# Designing a minibinder against a bacterial pyridoxamine 5'-phosphate oxidase family protein

Target sequence: MQQKILSFLQSQHFMAIATVSPENKPQVATMLYVIDQDFNIYFATHSSARKATNIAQNNAVALVIWEHNNLSIQIEGVADAVTNPQELQTTLQKLADAASGVPNFYPPVLRMPGQDYALFKVATQTCRYIDLKDENMKGYSAVVNEIKF

Starting design, a 92-residue minibinder: SEFDPENLSPADRAIVEQLDRSFRKIVKANPALLEALAESVGLKKEKDKRNPRLVLRRLMERAKAQSGDPNIPVSEVSNRVMLQVLAAFDPQ

Predicted complex (target, then binder):
């Protein structure tokens, strides 16, 4: 099952990621992501973006990736900025490949160029999932399964 | 320009060529991104805004200038440029 979840996550390009504001309020955004073999999830954003400033003061994050009528994957973990130059280079290439597969996405904020950008790495702590194609589901009382890392 | 292939070591040239390939694929998939990046570096003429090589050159020059390090490695300029391009996929 863990390999099925990883394969699904590798096939997707976008997540909804939640971060915590200084006022302890949840905030959510859609992000392009990539995932590695160890369930580390990576995304790039402006260092001045709300999610980046939230992570700097509280690095707990939650995210969801799903496909209608297939899988719903909920991940909780901690986010940190990637500073290692080799990890940056390798991961940015993977993100570039994922981005090249997303036609006609128009970013709304580019006309305000910033100097500071960051790559974030989410270290997955728990992965909860519902497999909507599981033949052993009975009625509508689907069981949430959990993997801890 | 110091990022022209004739001014680069073979190792640095390979880095710039890979960056150029990745950039071209991304902006081919998302032409509006090319225009937004061109505007961010101050290009005004329509033909210049639609020239990925010129836009990428300006992004590299800006990334080096913003680093404050005249000896910044080409690999780090490449990382900074790709970070900026990929951060555009943040809808904020």
């Amino acid at each position: 099952m863990q390999q099925k979840i990883l394969s699904f996550l590798q096939s997707q390009h976008f997540m909804a990621i939640a971060t915590v504001s200084p006022e302890n309020k949840p905030q959510v955004a859609t992000m392009l992501y990539v995932i590695d073999q160890d369930f580390n999830i990576y995304f790039a954003t402006h260092s001045s973006a709300r999610k980046a400033t939230n992570i700097a003061q509280n690095n707990a994050v939650a995210l969801v990736i799903w496909e209608h009528n297939n899988l719903s994957i909920q991940i909780e973990g901690v986010a940190d900025a990637v500073t290692n130059p080799q990890e940056l280079q390798t991961t940015l290439q993977k993100l570039a490949d994922a981005a090249s597969g997303v036609p006609n996405f128009y970013p709304p904020v580019l006309r305000m160029p910033g100097q500071d950008y960051a790559l974030f790495k989410v270290a997955t702590q728990t992965c909860r999932y519902i497999d909507l194609k599981d033949e052993n589901m009975k009625g509508y009382s689907a069981v949430v399964n959990e993997i801890k890392f | 320009s110091e990022f022209d292939p004739e001014n680069l070591s073979p190792a640095d040239r390979a880095i710039v060529e890979q960056l150029d390939r990745s950039f071209r694929k991304i902006v081919k998939a998302n032409p509006a991104l090319l225009e937004a990046l061109a505007e961010s570096v101050g290009l005004k003429k329509e033909k210049d805004k639609r020239n990925p090589r010129l836009v990428l050159r300006r992004l590299m020059e800006r990334a080096k200038a913003q680093s404050g390090d005249p000896n910044i490695p080409v690999s780090e300029v490449s990382n900074r440029v790709m970070l900026q391009v990929l951060a555009a996929f943040d809808p904020q």

The site includes a target helix bearing L92, Q93, A96, D97 and S100, the loop after it from V102 to M112, and strands bearing L32, T45 and Y117. The starting binder sets helix 1 against the target helix, helix 2 beside the loop, and helix 5 across the target's helix and strands. Just past helix 5, binder D90 forms a salt bridge with target K51.

All structures and binding effects here are computed, and however plausible, none has been measured. Each variant changes the binder and is compared with the baseline, the best design up to that point.

## L37P and A88V

With L37P and A88V, the design is predicted to bind worse. Binder V88 keeps its contact with target L110 and adds P108, but P37 loses the leucine's hold on target L110. Proline also lacks a backbone hydrogen-bond donor and may disturb helix 2. The baseline stays.

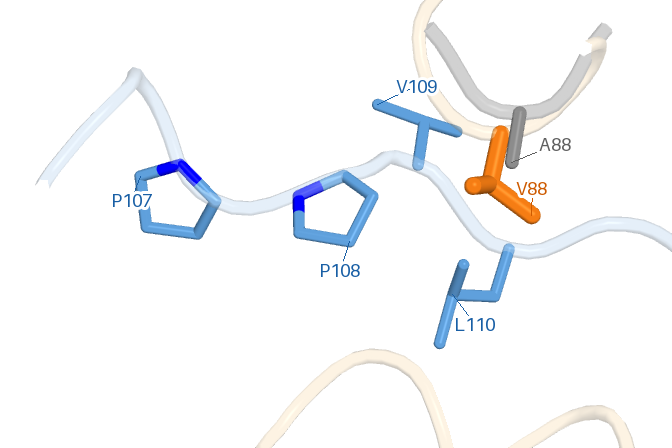
A88V beside target P108 and L110, with the old side chain gray, the new one orange and the target's residues blue. In every panel, a dashed line is a polar contact in that particular model; the description keeps to bonds found in a majority of the models.

## E39Q and A88L

E39Q with A88L leaves predicted binding about the same, and neither is kept. Neutral Q39 gives up the salt bridge to target R111, while binder L88 leaves target L110 and only grazes R111. New contacts from binder P91 to target T30 and F105 may compensate.

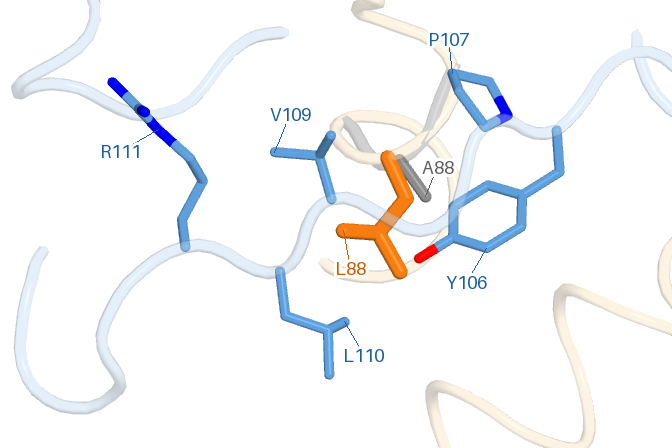
A88L near target Y106, L110 and R111.

## L33M, M82L, L86F and Q92M

The predicted effect of L33M, M82L, L86F and Q92M is strongly negative, and all are dropped. No reliable complex emerges, so new contacts cannot be read. In the baseline, binder L33 and Q92 contribute little contact, whereas M82 and L86 rest against target L92 and A96. A rigid ring at 86 could crowd that surface, though the change is not isolated.

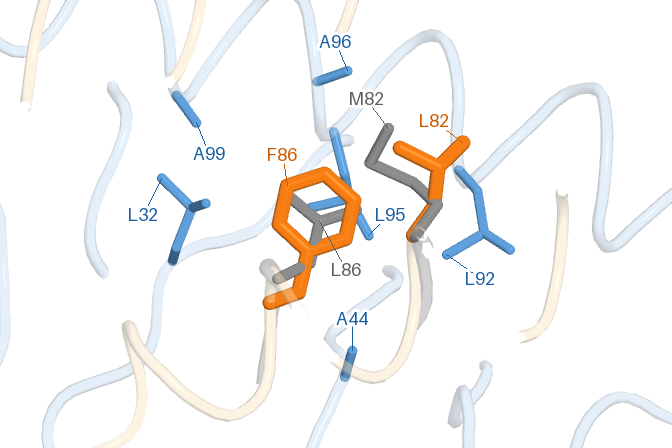
L86F and M82L with target L92, L95 and A96.

## I26F and A87F

The variant carrying I26F and A87F is expected to be a much weaker binder and is discarded. Its placement on the target is uncertain. Originally, binder I26 lies against target A96, A99 and S100, and binder A87 against target T45 and Y117. Either spot may lack room for an aromatic ring.

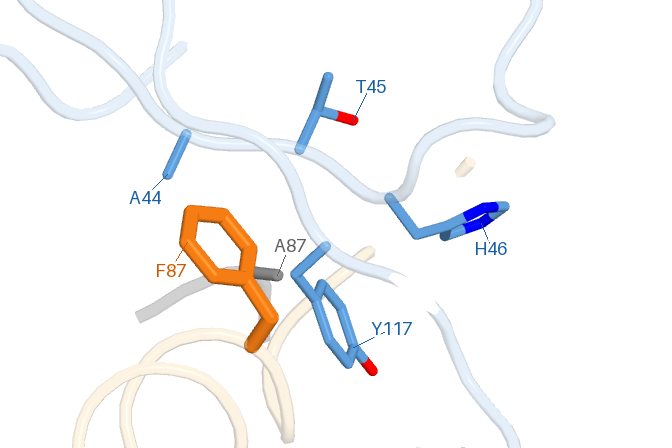
A87F with target A44, T45, H46 and Y117.

## L86F and F89Y

L86F plus F89Y is predicted to bind far worse, again without a trustworthy model of the complex, so the baseline holds. Binder L86 normally meets target L92, L95 and A96, and binder F89 meets target L32, A99 and F105. Both pairings of L86F fare badly, suggesting a size limit, although tyrosine's hydroxyl may also suit these nonpolar surroundings poorly.

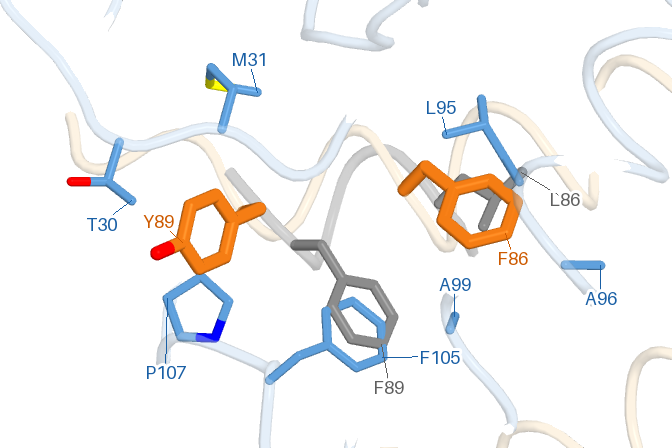
L86F and F89Y with target M31, L95, A96, A99 and F105.

## S22N and K25R

S22N and K25R together have a positive predicted effect. Binder N22 preserves serine's hydrogen bond to target Q93 and also reaches A96. Where K25 only brushed target S100, R25 forms a salt bridge with target D97. These gains on helix 1 seem to outweigh binder M82 losing target A96. This variant becomes the baseline.

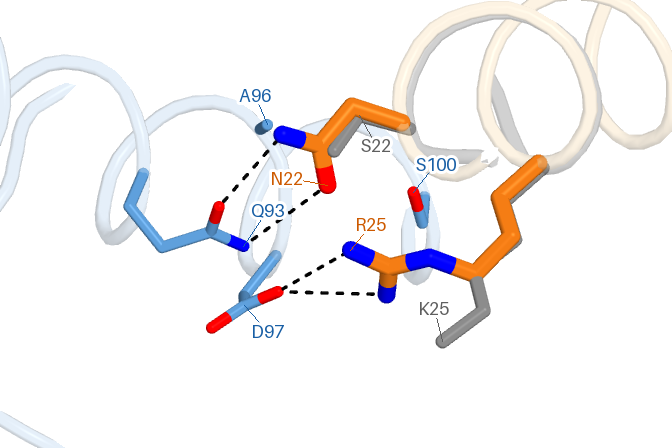
S22N and K25R facing target Q93, A96, D97 and S100.

## N22R and N30Q

With N22R and N30Q, the design is expected to be a far weaker binder. Binder R22 loses the hydrogen bond to target Q93 and pairs with D97, while binder R25 loses that same partner, so the arginines may be competing. Binder Q30 retains the hydrogen bonds to the backbone of target V102, N104 and F105. Contacts shift elsewhere too, leaving the cause uncertain. Neither change is kept.

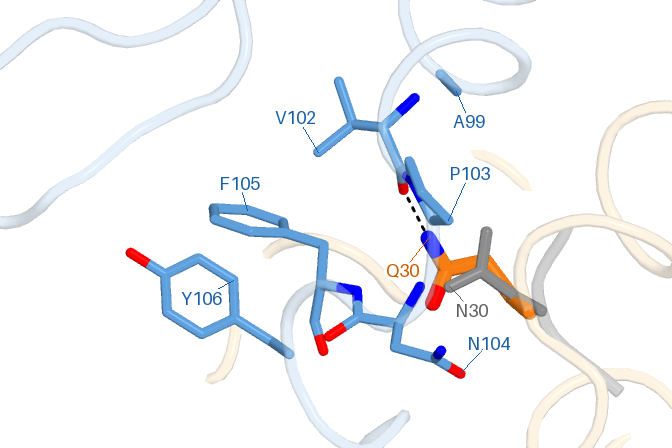
N30Q beside target V102, N104 and F105.

## R58K, R62Q, Q84F and F89L

Combining R58K, R62Q, Q84F and F89L has a large negative predicted effect, and the baseline stands. Binder F84 adds target M112 to its Y117 contact, but the smaller L89 largely withdraws from target L32, A99 and F105. Binder Q62 loses target P113, and position 58 has no steady contact either way. Binder N30 also loses its bonds to target V102 and N104, so the cost may be spread widely.

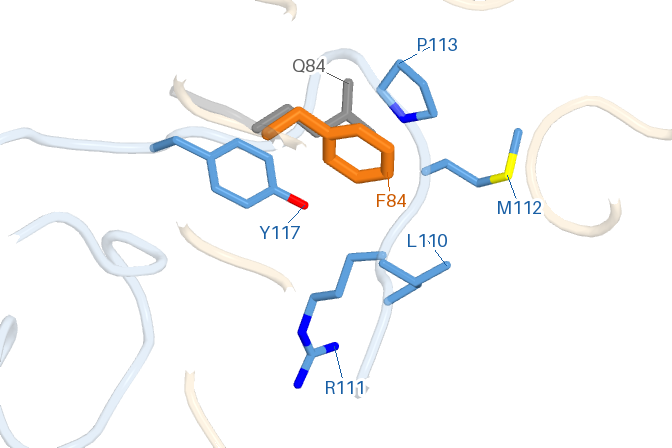
Q84F with target M112, P113 and Y117.

## A36M, R62E, N79V and F89Y

The set A36M, R62E, N79V and F89Y is predicted to bind worse and is not adopted. Binder M36 gains target L110, and V79 still meets target L92. However, binder E62 loses target P113, and Y89 retains only a slight touch on target F105. The added hydroxyl may keep the ring from settling against target L32 and A99.

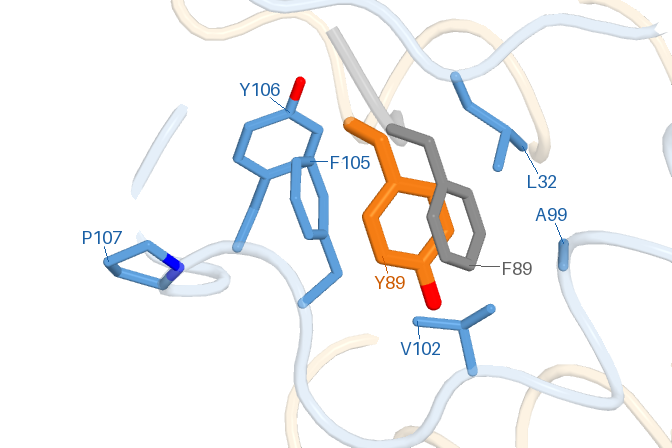
F89Y near target L32, A99 and F105.

## L37F and Q84M

L37F and Q84M yield what is expected to be a stronger binder, and both are carried forward. Binder F37 meets target M112 where leucine met L110. Binder M84 lies against target Y117, as glutamine did. A flexible, nonpolar side chain plausibly suits that ring better than an amide, but the two contributions cannot be separated.

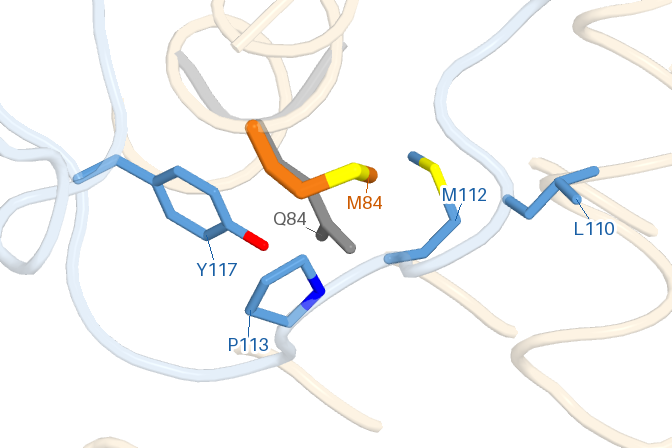
Q84M with target L110, M112 and Y117.

## S40I and L86Q

The predicted effect of S40I with L86Q is negative, so the baseline is unchanged. Binder I40 touches target M112 less than serine did, despite its size. Binder Q86 hydrogen-bonds to the backbone of target L95 but loses L92. One hydrogen bond may not repay putting an amide among leucines.

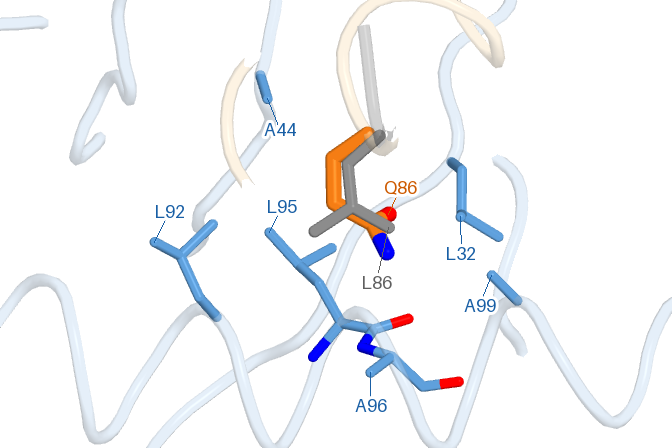
L86Q with target L92, L95 and A96.

## D20E, N30H, M82L and A88S

With D20E, N30H, M82L and A88S, the design is predicted to bind better and becomes the baseline. Binder H30 keeps the backbone hydrogen bonds to target V102 and N104, trades F105 for A99, and lays its ring against P103 and N104. Binder L82 holds target L92 as methionine did, while E20 and S88 contribute little or no contact. Elsewhere, binder L86 and A87 gain target A96 and A44, while binder I26 and F89 lose target A99 and F105, respectively. Histidine is a plausible contributor, but it is not tested alone.

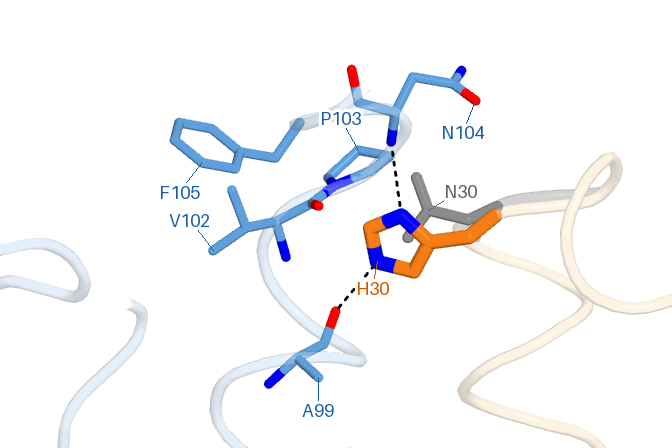
N30H with target A99, V102, P103, N104 and F105.

## R80E and Q92N

R80E plus Q92N is expected to give a weaker binder, and both are dropped. Binder position 80 has no steady target contact with either charge. Binder N92, previously a loosely touching glutamine, bonds through its backbone to target R111. Far from both changes, binder A29 and H30 lose their hydrogen bonds to target N104. That may be the cost, though the contacts do not show why it happens.

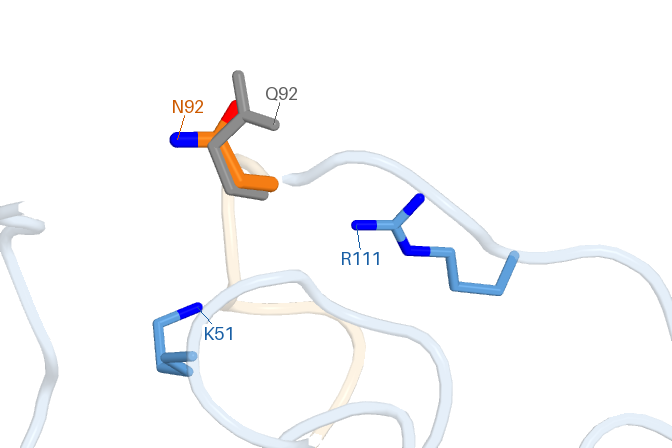
Q92N near target K51 and R111.

## H30R and Q92E

The variant with H30R and Q92E is predicted to bind worse and is set aside. Binder E92 gains salt bridges to target R50 and K51, plus several hydrogen bonds. Binder R30 still bonds to target A99 and V102 but loses P103 and N104, and neighboring A29 loses target S100 and N104. The gains at the binder's tail apparently cannot offset a looser grip on the loop.

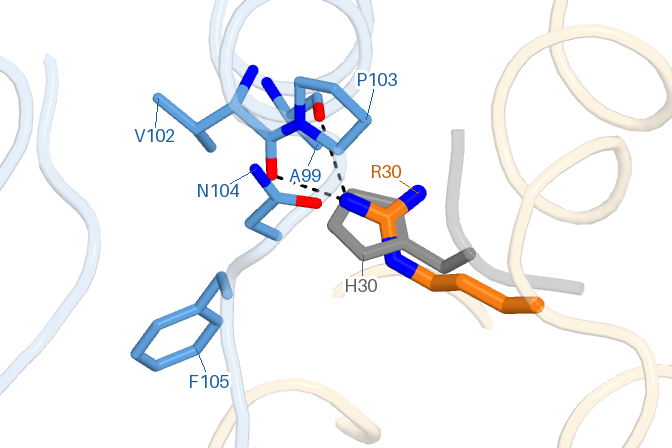
H30R with target A99, V102, P103 and N104.

## L83I and A87S

L83I and A87S have a strongly negative predicted effect, and the baseline remains. Binder I83, branched closer to its backbone than leucine, keeps target L92, Y117 and A118 but misses L119. Binder S87 gains a hydrogen bond to the backbone of target T45 and loses A44. Such a large cost from modest changes suggests a snug fit against the strands.

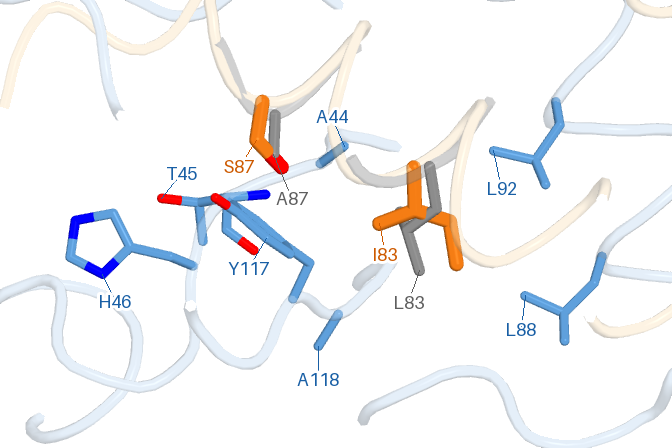
L83I and A87S with target A44, T45, L92, Y117 and A118.

## R25Q and L33P

R25Q with L33P is expected to make a weaker binder, so neither stays. Uncharged Q25 loses the salt bridge to target D97 and most of its contact with S100. Binder P33 gains target L110 but may strain helix 2, and binder F89 slips from target L32 and A99. Any of these could contribute.

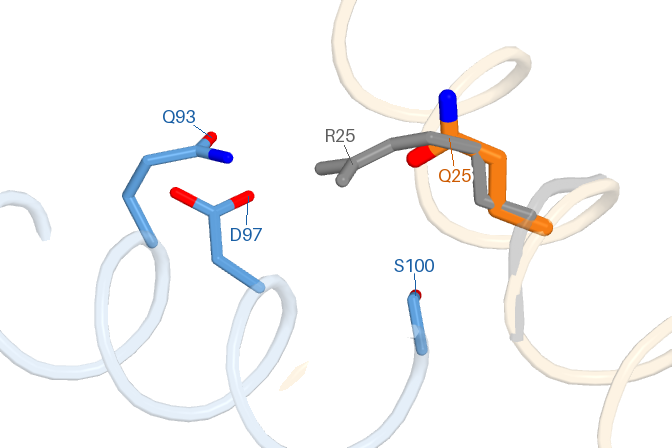
R25Q facing target Q93, D97 and S100.

## A36I, F37M, F89L and D90E

The predicted effect of A36I, F37M, F89L and D90E is about neutral, and the baseline is retained. Binder E90 preserves the hydrogen bond to target T45 and the salt bridge to K51. Binder I36 adds target P108 alongside L110, while M37 loses target L110, which F37 touches in this baseline. Binder L89 loosens from target L32 and A99, so the ring at 89 appears dispensable in this combination.

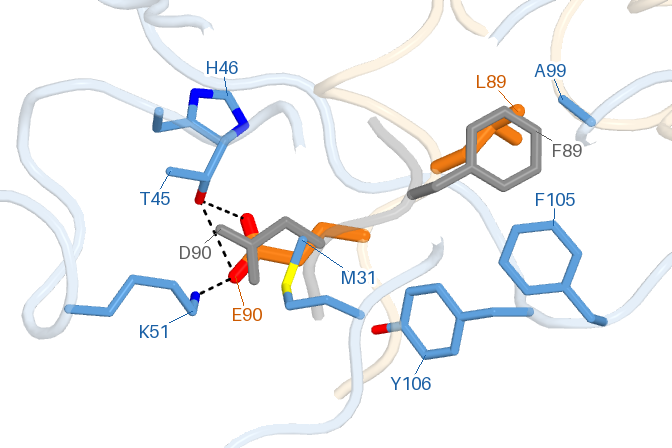
D90E and F89L with target M31, T45, K51, A99 and F105.

## A29E, A32G, A36M and L82D

With A29E, A32G, A36M and L82D, the design is predicted to bind much worse, and all are rejected. Binder E29 loses target P103 and the backbone bond to N104, and adjacent H30 loses target V102, P103 and N104. Binder G32 gives up target P108, while M36 keeps target L110. Binder D82 puts a charge against nonpolar target L92. Both the loosened loop and that mismatch are plausible costs.

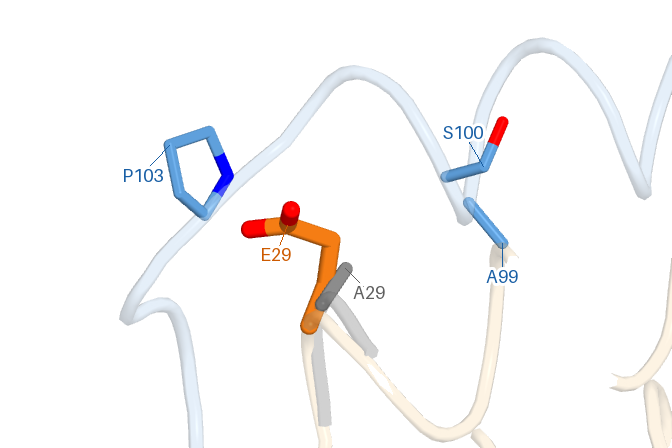
A29E beside target A99, S100 and P103.

## The resulting design

The best design carries D20E, S22N, K25R, N30H, L37F, M82L, Q84M and A88S. It is predicted to bind far better than the starting design, with a confidently modelled interface.

Its sequence: SEFDPENLSPADRAIVEQLERNFRRIVKAHPALLEAFAESVGLKKEKDKRNPRLVLRRLMERAKAQSGDPNIPVSEVSNRVLLMVLASFDPQ

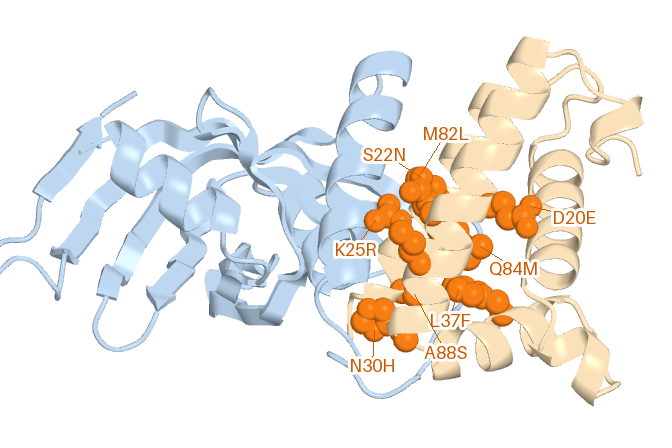
The whole final complex, with the target pale blue, the binder pale orange and side chains that differ from the start as orange spheres.

## What this target wants from a binder

Because every variant combines changes, preferences at single positions are inferences. On binder helix 5, the predictions favor a closely fitted nonpolar face: leucines at 82, 83 and 86 around target L92, methionine at 84 against target Y117, and alanine at 87 against target A44 and T45. Binder F89 covers target L32 and A99, although leucine is tolerated in one combination. Either aspartate or glutamate at binder position 90 can engage target T45 and K51.

On helix 1, the predictions favor binder Q18 and N22 as hydrogen-bond partners for target Q93, I26 against target A96, and R25 paired with target D97. Along the target loop, they favor a small residue at binder position 29 and histidine at 30, which together bond to the backbone around target N104. Binder A32, A36 and F37 add nonpolar cover for target P108 and L110.

The predictions argue against aromatic rings or polar side chains at binder positions 86 and 87, tyrosine at 89, a charge at 82, a second arginine competing for target D97, and proline in helix 2. New polar contacts do not appear to pay when they come with a poorer nonpolar fit or lost hydrogen bonds to the target loop.